A glutamate near the end of the target's chain stood out at this site, where serine and arginine side chains of the starting nanobody converged on it. The target is a DNA-binding MarR family transcriptional regulator from Deinococcus, possibly just one domain of it. All structures here were computed, and the binding changes reflect predictions for each variant rather than measurements.

Target: MSFPEAAPLPAATDLHAQPLRFLTAYWGVWQGLSGRANDRLGAHGLDLRSFIALSYVQGQPTSPGELARVLDVPKYEVTRILDRLTALGAITRDSDPANARSRRLDVTPSGRALWHAAVQTVTAVVGPALATLGPRVDPLTADLEHLAALTEDTP

Starting nanobody: QVQLQESGGGLVQAGGSLRLSCAASGNLFLVISMGWYRQAPGKEREFVASIVRSGFARYADSVKGRFTISRDNAKNTVYLQMNSLKPEDTAVYYCAVRQVPPFSPSGRLTYWGQGTQVTVSS

Folding the sequences together gives this model.
């Protein structure tokens, strides 16, 4: 790694040095693991987006509008995700025209079971990759948590 | 469904100590941190402290050196030890857990407790 130190004119930037090297590795891990998880979730009728959406619906009462905001996606994408989850029997959707804010999404017992199975699928993707690092997994995870904490915003 | 149960608030004299607890239960998938916020009458809710599973903690400047956050990962419980309390620490203290949505760089999903009152008398 070598960035020029205290140079009045910048020397060539080493694009394979920190911090860009870290970002590249981080994005590579995300892309690789999420792609494999997405593929394996297909056995449940899910993809990674619908699995994460199901996780949010279980976490709190959620409306389609709230889900779009939290996931930062267009409403048509939220609709597609919810249609899939409904077709799987995983959620129910209540419409209340008198109260636009309270279009309630609820997870069914089948949806909770589906979510649990999907977690096992994701774990089976991630676990073997982590095992290759042996005892370095725990300190790596702690360092990632540290960095996440430093970027945490307050309300 | 995440559920937060706070305890430990109360009335204490200035200079005294209190320890808050918050037990989290339910679906804790994607939770990255647990923490405490507070809201004094007529003021906005403000950050107090947070801690990740590995123990790295952050504090607001106003409480550094006086408050200590810790967690028991086996119980999914976070604690706030508050020492050298001042009347300015009087507020409703809210437990919070933060989830990280993997597809939205700006998305934040925080579950809040119902709050516990801390009152510090002169």
């Amino acid at each position: 790694m070598s960035f020029p130190e205290a140079a009045p004119l910048p020397a060539a930037t080493d694009l394979h040095a920190q911090p860009l090297r870290f970002l590249t590795a981080y994005w590579g891990v995300w892309q690789g693991l999420s792609g494999r998880a997405n593929d394996r979730l297909g056995a449940h009728g899910l993809d990674l987006r619908s699995f994460i959406a199901l996780s949010y619906v279980q976490g709190q009462p959620t409306s389609p509008g709230e889900l779009a905001r939290v996931l930062d996606v267009p409403k048509y994408e939220v609709t597609r995700i919810l249609d899939r989850l409904t077709a799987l029997g995983a959620i129910t959707r209540d419409s209340d025209p008198a109260n636009a804010r309270s279009r309630r999404l609820d997870v069914t017992p089948s949806g909770r079971a589906l979510w649990h199975a999907a977690v096992q699928t994701v774990t089976a993707v991630v676990g073997p990759a982590l095992a290759t690092l042996g005892p370095r997994v725990d300190p790596l995870t702690a360092d990632l948590e540290h960095l996440a904490a430093l970027t945490e915003d307050t309300p | 469904q995440v559920q937060l149960q706070e305890s430990g608030g109360g009335l204490v004299q200035a200079g005294g100590s209190l320890r808050l607890s918050c037990a989290a239960s339910g679906n804790l998938f994607l939770v990255i941190s647990m923490g405490w916020y507070r809201q004094a009458p007529g003021k906005e809710r403000e950050f107090v402290a947070s801690i990740v599973r590995s123990g790295f903690a952050r504090y607001a400047d106003s409480v550094k050196g006086r408050f200590t956050i810790s967690r028991d990962n086996a119980k999914n419980t976070v604690y706030l030890q508050m020492n050298s309390l001042k009347p300015e620490d009087t507020a409703v203290y809210y437990c919070a857990v933060r989830q990280v949505p993997p597809f939205s760089p700006s998305g934040r999903l925080t579950y809040w407790g119902q709050g516990t009152q801390v009152t510090v008398s002169s």

Numbering runs sequentially along each chain, with no antibody scheme, and every replacement is in the binder.

## Mutant 1: S106->N

Binder S106, in CDR3, had no stable contact with the target. With S106->N, predicted binding stayed put. Asparagine found no lasting partner either, so trading these small polar residues probably mattered little, and the starting design was retained.

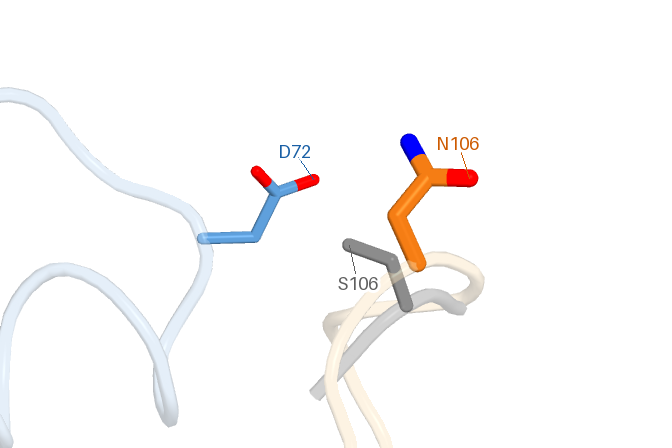
S106->N near target D72, with the old side chain gray, the new one orange and target residues blue. Dashes in these pictures mark polar contacts in a single prediction; the text counts only contacts that most of the models share.

## Mutant 2: S50->I + Y111->F

Binder S50 in CDR2 hydrogen-bonded to target E152, the glutamate mentioned above, and Y111 in CDR3 rested on target Q60. The pair was expected to leave binding about as it was, and was not kept.

I50 packed against target A149 and E152, while F111 only grazed target E66. Binder R58 also lost its salt bridge to E152. New packing may have offset the lost polar contacts.

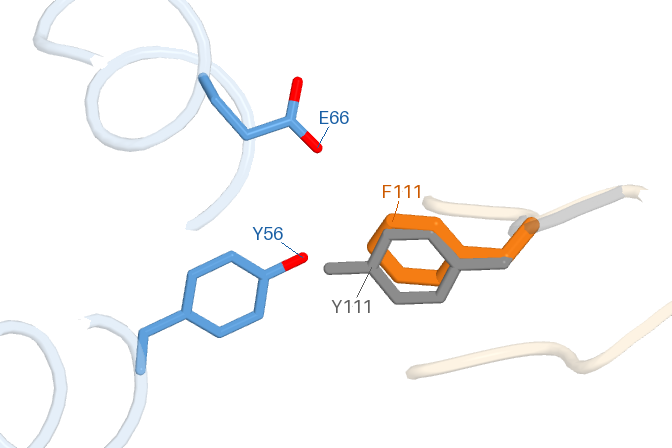
Y111->F with target Y56 and E66, the old binder overlaid on the new pose.

## Mutant 3: I32->F

Binder I32, in CDR1, lay against target A148. This replacement kept predicted affinity essentially unchanged, so isoleucine stayed.

The ring spread over target E145, A148, A149 and E152, while binder R108 stopped packing on target D153. Some of the newly covered surface was charged, which may have made it poor ground for a phenyl ring.

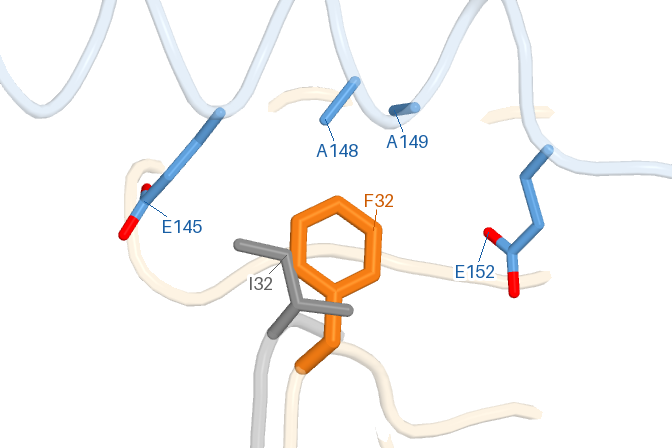
I32->F beside target E145, A148, A149 and E152.

## Mutant 4: S104->R + Y111->F

In CDR3, S104 touched target D72 and Y111 touched target Q60. With both replaced, predicted binding went down, and the mutant was dropped.

R104 did form a salt bridge with D72, but F111 merely brushed target R69 and V70, and binder F56 and R58 slipped off target A149. Since Y111->F had been tolerated in mutant 2, the arginine or the combination was the likelier problem.

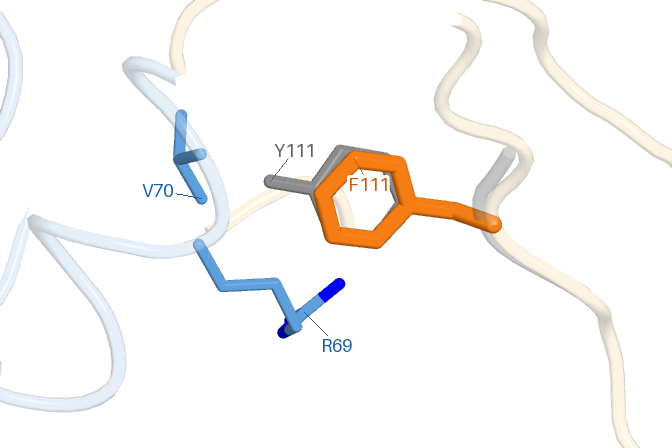
Y111->F with target R69 and V70, the old binder overlaid on the new pose.

## Mutant 5: F29->L + L109->P

Binder F29 in CDR1 nestled among target F51, I52, S55 and W115, while L109 in CDR3 leaned on target Y56. These replacements were expected to weaken binding greatly and were discarded.

The complex could not be modelled with confidence, leaving no contacts to interpret. Proline restricts the backbone and might have distorted CDR3, but neither replacement was tested alone.

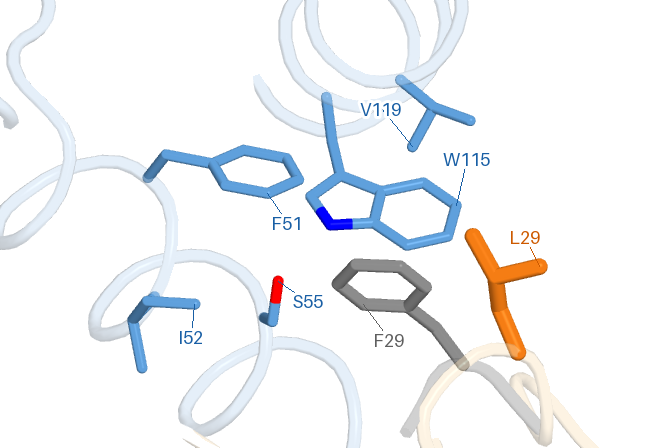
F29->L with target F51, I52, S55, W115 and V119.

## Mutant 6: F56->Y

Binder F56, in CDR2, covered target H146, A149 and L150. Adding a hydroxyl left predicted affinity about the same, and the starting design remained the best design so far.

Tyrosine covered the same residues, although a few contacts elsewhere lapsed, including the salt bridge from binder R58 to target E152. The shared ring probably supplied what this helical patch needed.

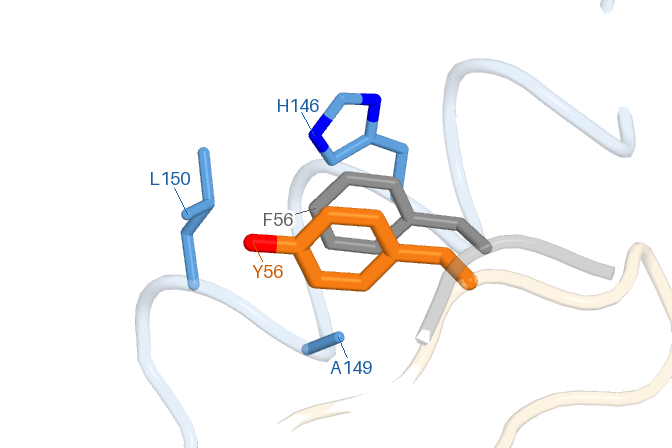
F56->Y against target H146, A149 and L150.

## Mutant 7: F29->P

Here binder F29, with its contacts to target F51, I52, S55 and W115, was replaced alone. Predicted binding went up, making this the best design so far.

P29 sat against target S55, Y56 and G59, and binder Q99 gained a hydrogen bond to target Q60. Proline may have steadied CDR1 in a shape that suited this helix. A large hydrophobic side chain was evidently unnecessary here.

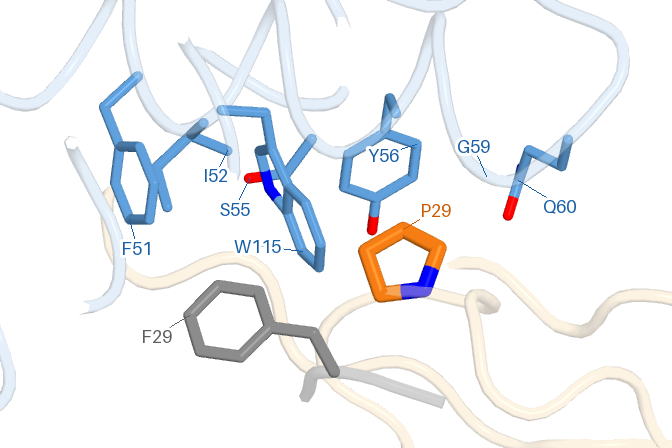
F29->P with target F51, I52, S55, Y56, G59, Q60 and W115.

## Mutant 8: L30->I + V52->P

In the proline-bearing design, CDR1 residue L30 touched target I52 and Y56, and CDR2 residue V52 touched target E145. The pair was expected to weaken binding severely and was set aside.

No reliable binding arrangement emerged. Proline could have disrupted the backbone leading into CDR2, or isoleucine's branching could have fitted poorly at position 30, but the two effects could not be separated.

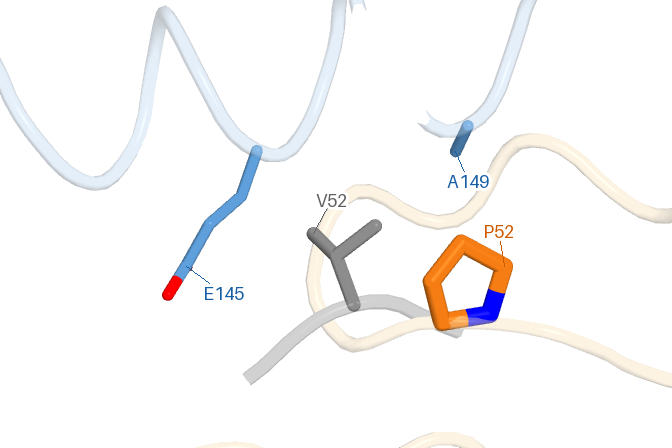
V52->P near target E145 and A149.

## Mutant 9: R98->Q + P102->F

In CDR3, R98 hydrogen-bonded to the backbone of target A148 and lay against target E152, while P102 touched target I52. Replacing them lowered predicted affinity sharply, so neither was kept.

The binder shifted on the target. Q98 scarcely reached E152, F102 settled on target F51 and V119, and binder P29 lost its hold on target S55, Y56 and G59. The bulky ring may have forced the move, or losing a positive charge beside the acidic tail may have allowed it.

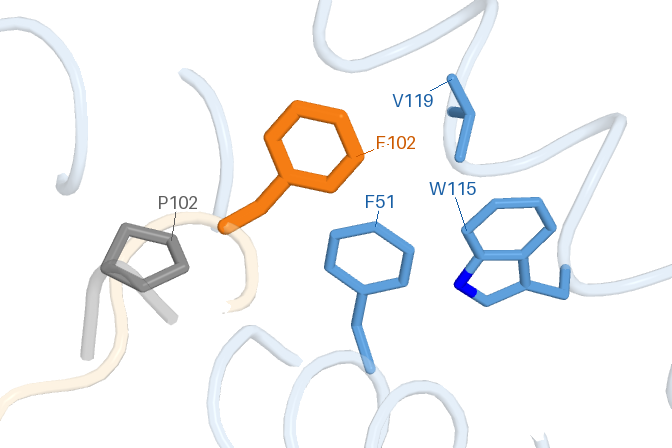
P102->F with target F51, W115 and V119, the old binder overlaid on the new pose.

## Mutant 10: L30->F + P105->F

Binder L30 rested on target I52 and Y56, whereas P105 in CDR3 had no persistent target contact. With phenylalanine at both positions, predicted binding rose, and this became the best design so far.

F30 kept leucine's partners and added target S55, while F105 still had no regular partner. Binder R98 gained a salt bridge to target D153, and R108 took over its hydrogen bond to the A148 backbone. Fuller packing by F30 is plausible, but removing the proline could also have helped by reshaping CDR3.

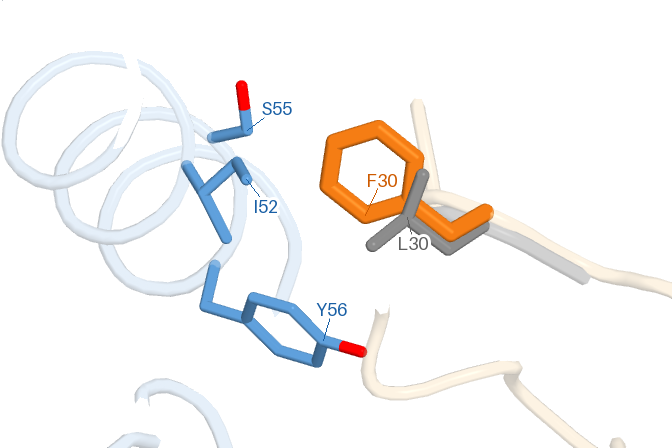
L30->F against target I52, S55 and Y56.

## Mutant 11: P101->R + F103->Y

In CDR3, P101 touched target V70, and F103 lay among target L48, R49, I52 and L71. This pair was expected to improve binding and was carried forward as the best design so far.

R101 still packed on V70 and added a hydrogen bond to the backbone of target R69. Y103 kept the old contacts except L71, and binder V100 gained a backbone hydrogen bond to target Y56. Arginine's long stem and polar tip seemed suited to combining packing with hydrogen bonding, though the gain belonged to the pair.

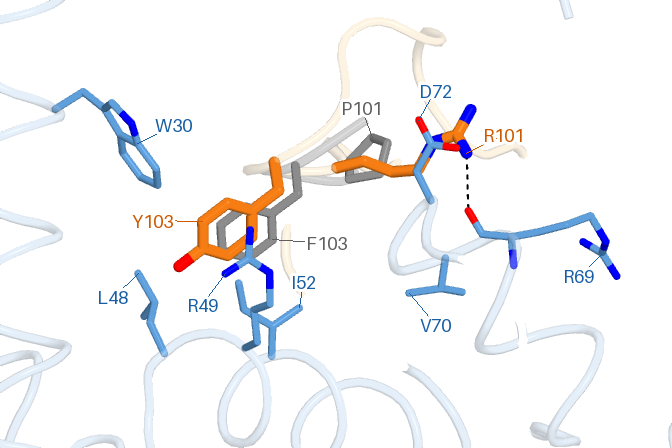
P101->R + F103->Y with target W30, L48, R49, I52, R69, V70 and D72.

## Mutant 12: Y103->E

The new binder Y103 packed against target L48, R49 and I52. Glutamate in its place kept predicted affinity about level, so tyrosine stayed.

E103 formed a salt bridge with R49 and still touched I52, but lost L48. The charge pairing probably compensated for the missing ring.

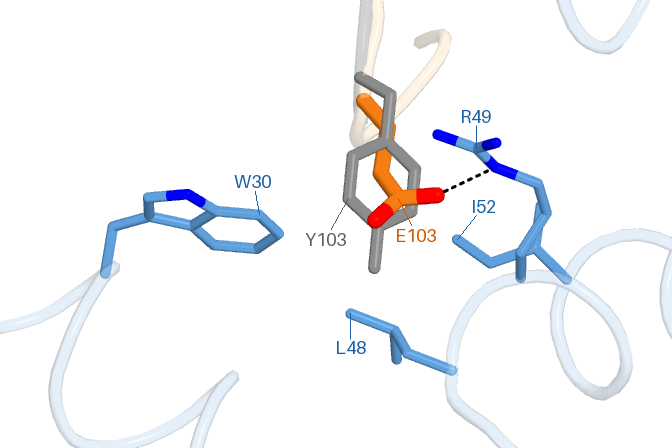
Y103->E with target W30, L48, R49 and I52.

## Mutant 13: R101->Y

Binder R101 hydrogen-bonded to the target R69 backbone and lay along V70. With tyrosine there, predicted binding fell steeply, and arginine was retained.

Y101 packed on target I52, Y56 and V70 but lacked the backbone bond, and binder R98 lost its grip on target D153 and P155. The ring may have displaced CDR3, costing more than its extra packing returned.

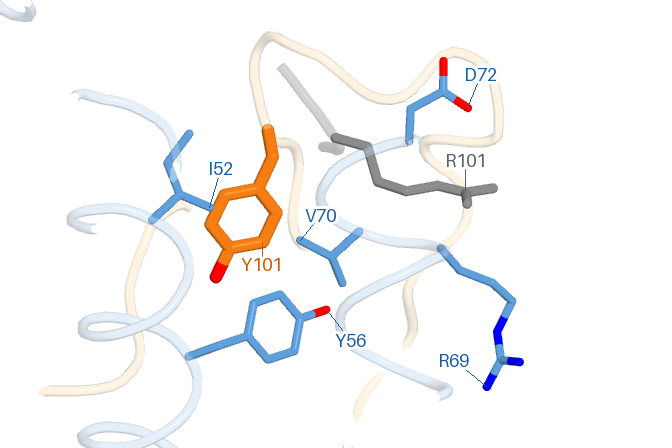
R101->Y with target I52, Y56, R69, V70 and D72.

## Mutant 14: S50->D + R108->E

Binder S50 by now only skimmed target E152. CDR3 residue R108 packed on E152 and hydrogen-bonded to target D153 and the backbone of A148. The two replacements were expected to weaken binding drastically and were not kept.

D50 had no stable contact, E108 made only glancing ones with target R69 and E152, and binder S33 lost its hydrogen bond to E152. Placing negative charges near an acidic tail probably caused repulsion, though each replacement's share was unknown.

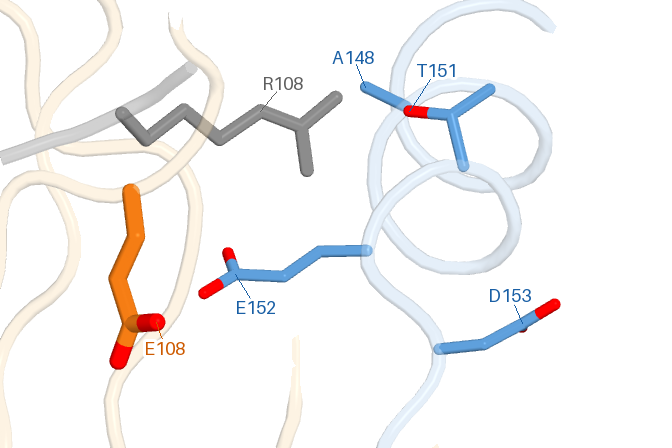
R108->E with target A148, T151, E152 and D153.

## Mutant 15: S54->N + Y103->V

Binder S54 in CDR2 touched target A142 and hydrogen-bonded to E145 through both backbone and side chain. Y103 lay on target L48, R49 and I52. Together the replacements lowered predicted affinity greatly, and both were dropped.

N54 kept the backbone bond to E145, but its side chain bonded to the A142 backbone instead. V103 touched L48 and I52 but missed R49, which phenylalanine, tyrosine and glutamate had all reached. Either loss could have been responsible.

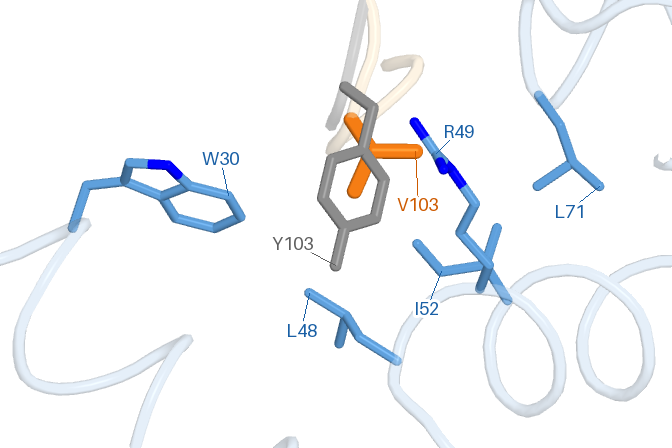
Y103->V with target W30, L48, R49, I52 and L71.

## Mutant 16: F56->L

Binder F56 still spanned target H146, A149 and L150. With leucine there, predicted binding went far down, so phenylalanine stayed.

L56 reached only H146, and some distant contacts also lapsed. Given that tyrosine had been tolerated earlier, this patch seemed to need the breadth of an aromatic ring.

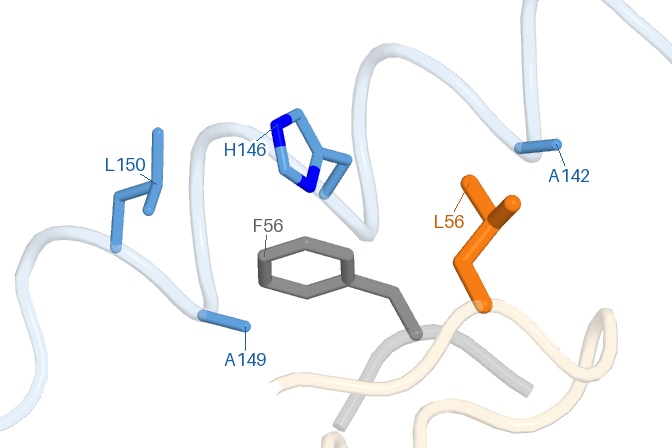
F56->L with target A142, H146, A149 and L150.

## What the target wants

The overall best was mutant 11, carrying F29->P + L30->F + P101->R + F103->Y + P105->F. It was predicted to bind far better than the starting design, with a confidently modelled interface.

Final nanobody: QVQLQESGGGLVQAGGSLRLSCAASGNLPFVISMGWYRQAPGKEREFVASIVRSGFARYADSVKGRFTISRDNAKNTVYLQMNSLKPEDTAVYYCAVRQVRPYSFSGRLTYWGQGTQVTVSS

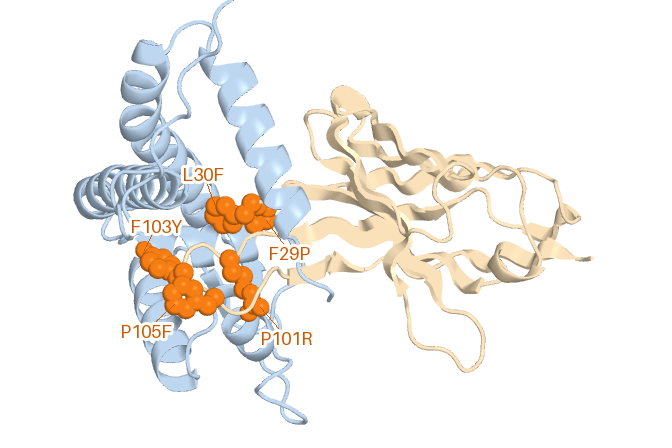
The final complex, with the target pale blue, the binder pale orange and side chains that differ from the start as orange spheres.

Around target I52, S55 and Y56, the predictions favored proline at binder position 29, with phenylalanine at 30 as part of a paired change. Position 101 did best with arginine reaching the target R69 backbone. Position 103 accepted an aromatic ring or glutamate, each engaging target R49.

On the target's last helix, the predictions favored an aromatic at binder position 56 over H146, A149 and L150, with S54 bonding to target E145. The acidic E152 and D153 suited binder arginines at 58, 98 and 108.

The predictions argued against leucine at 56, tyrosine at 101 and, from paired replacements only, acids facing the tail, prolines at 52 or 109, and glutamine at 98 with phenylalanine at 102. Extra packing or a new salt bridge did not reliably raise predicted affinity when contacts elsewhere gave way.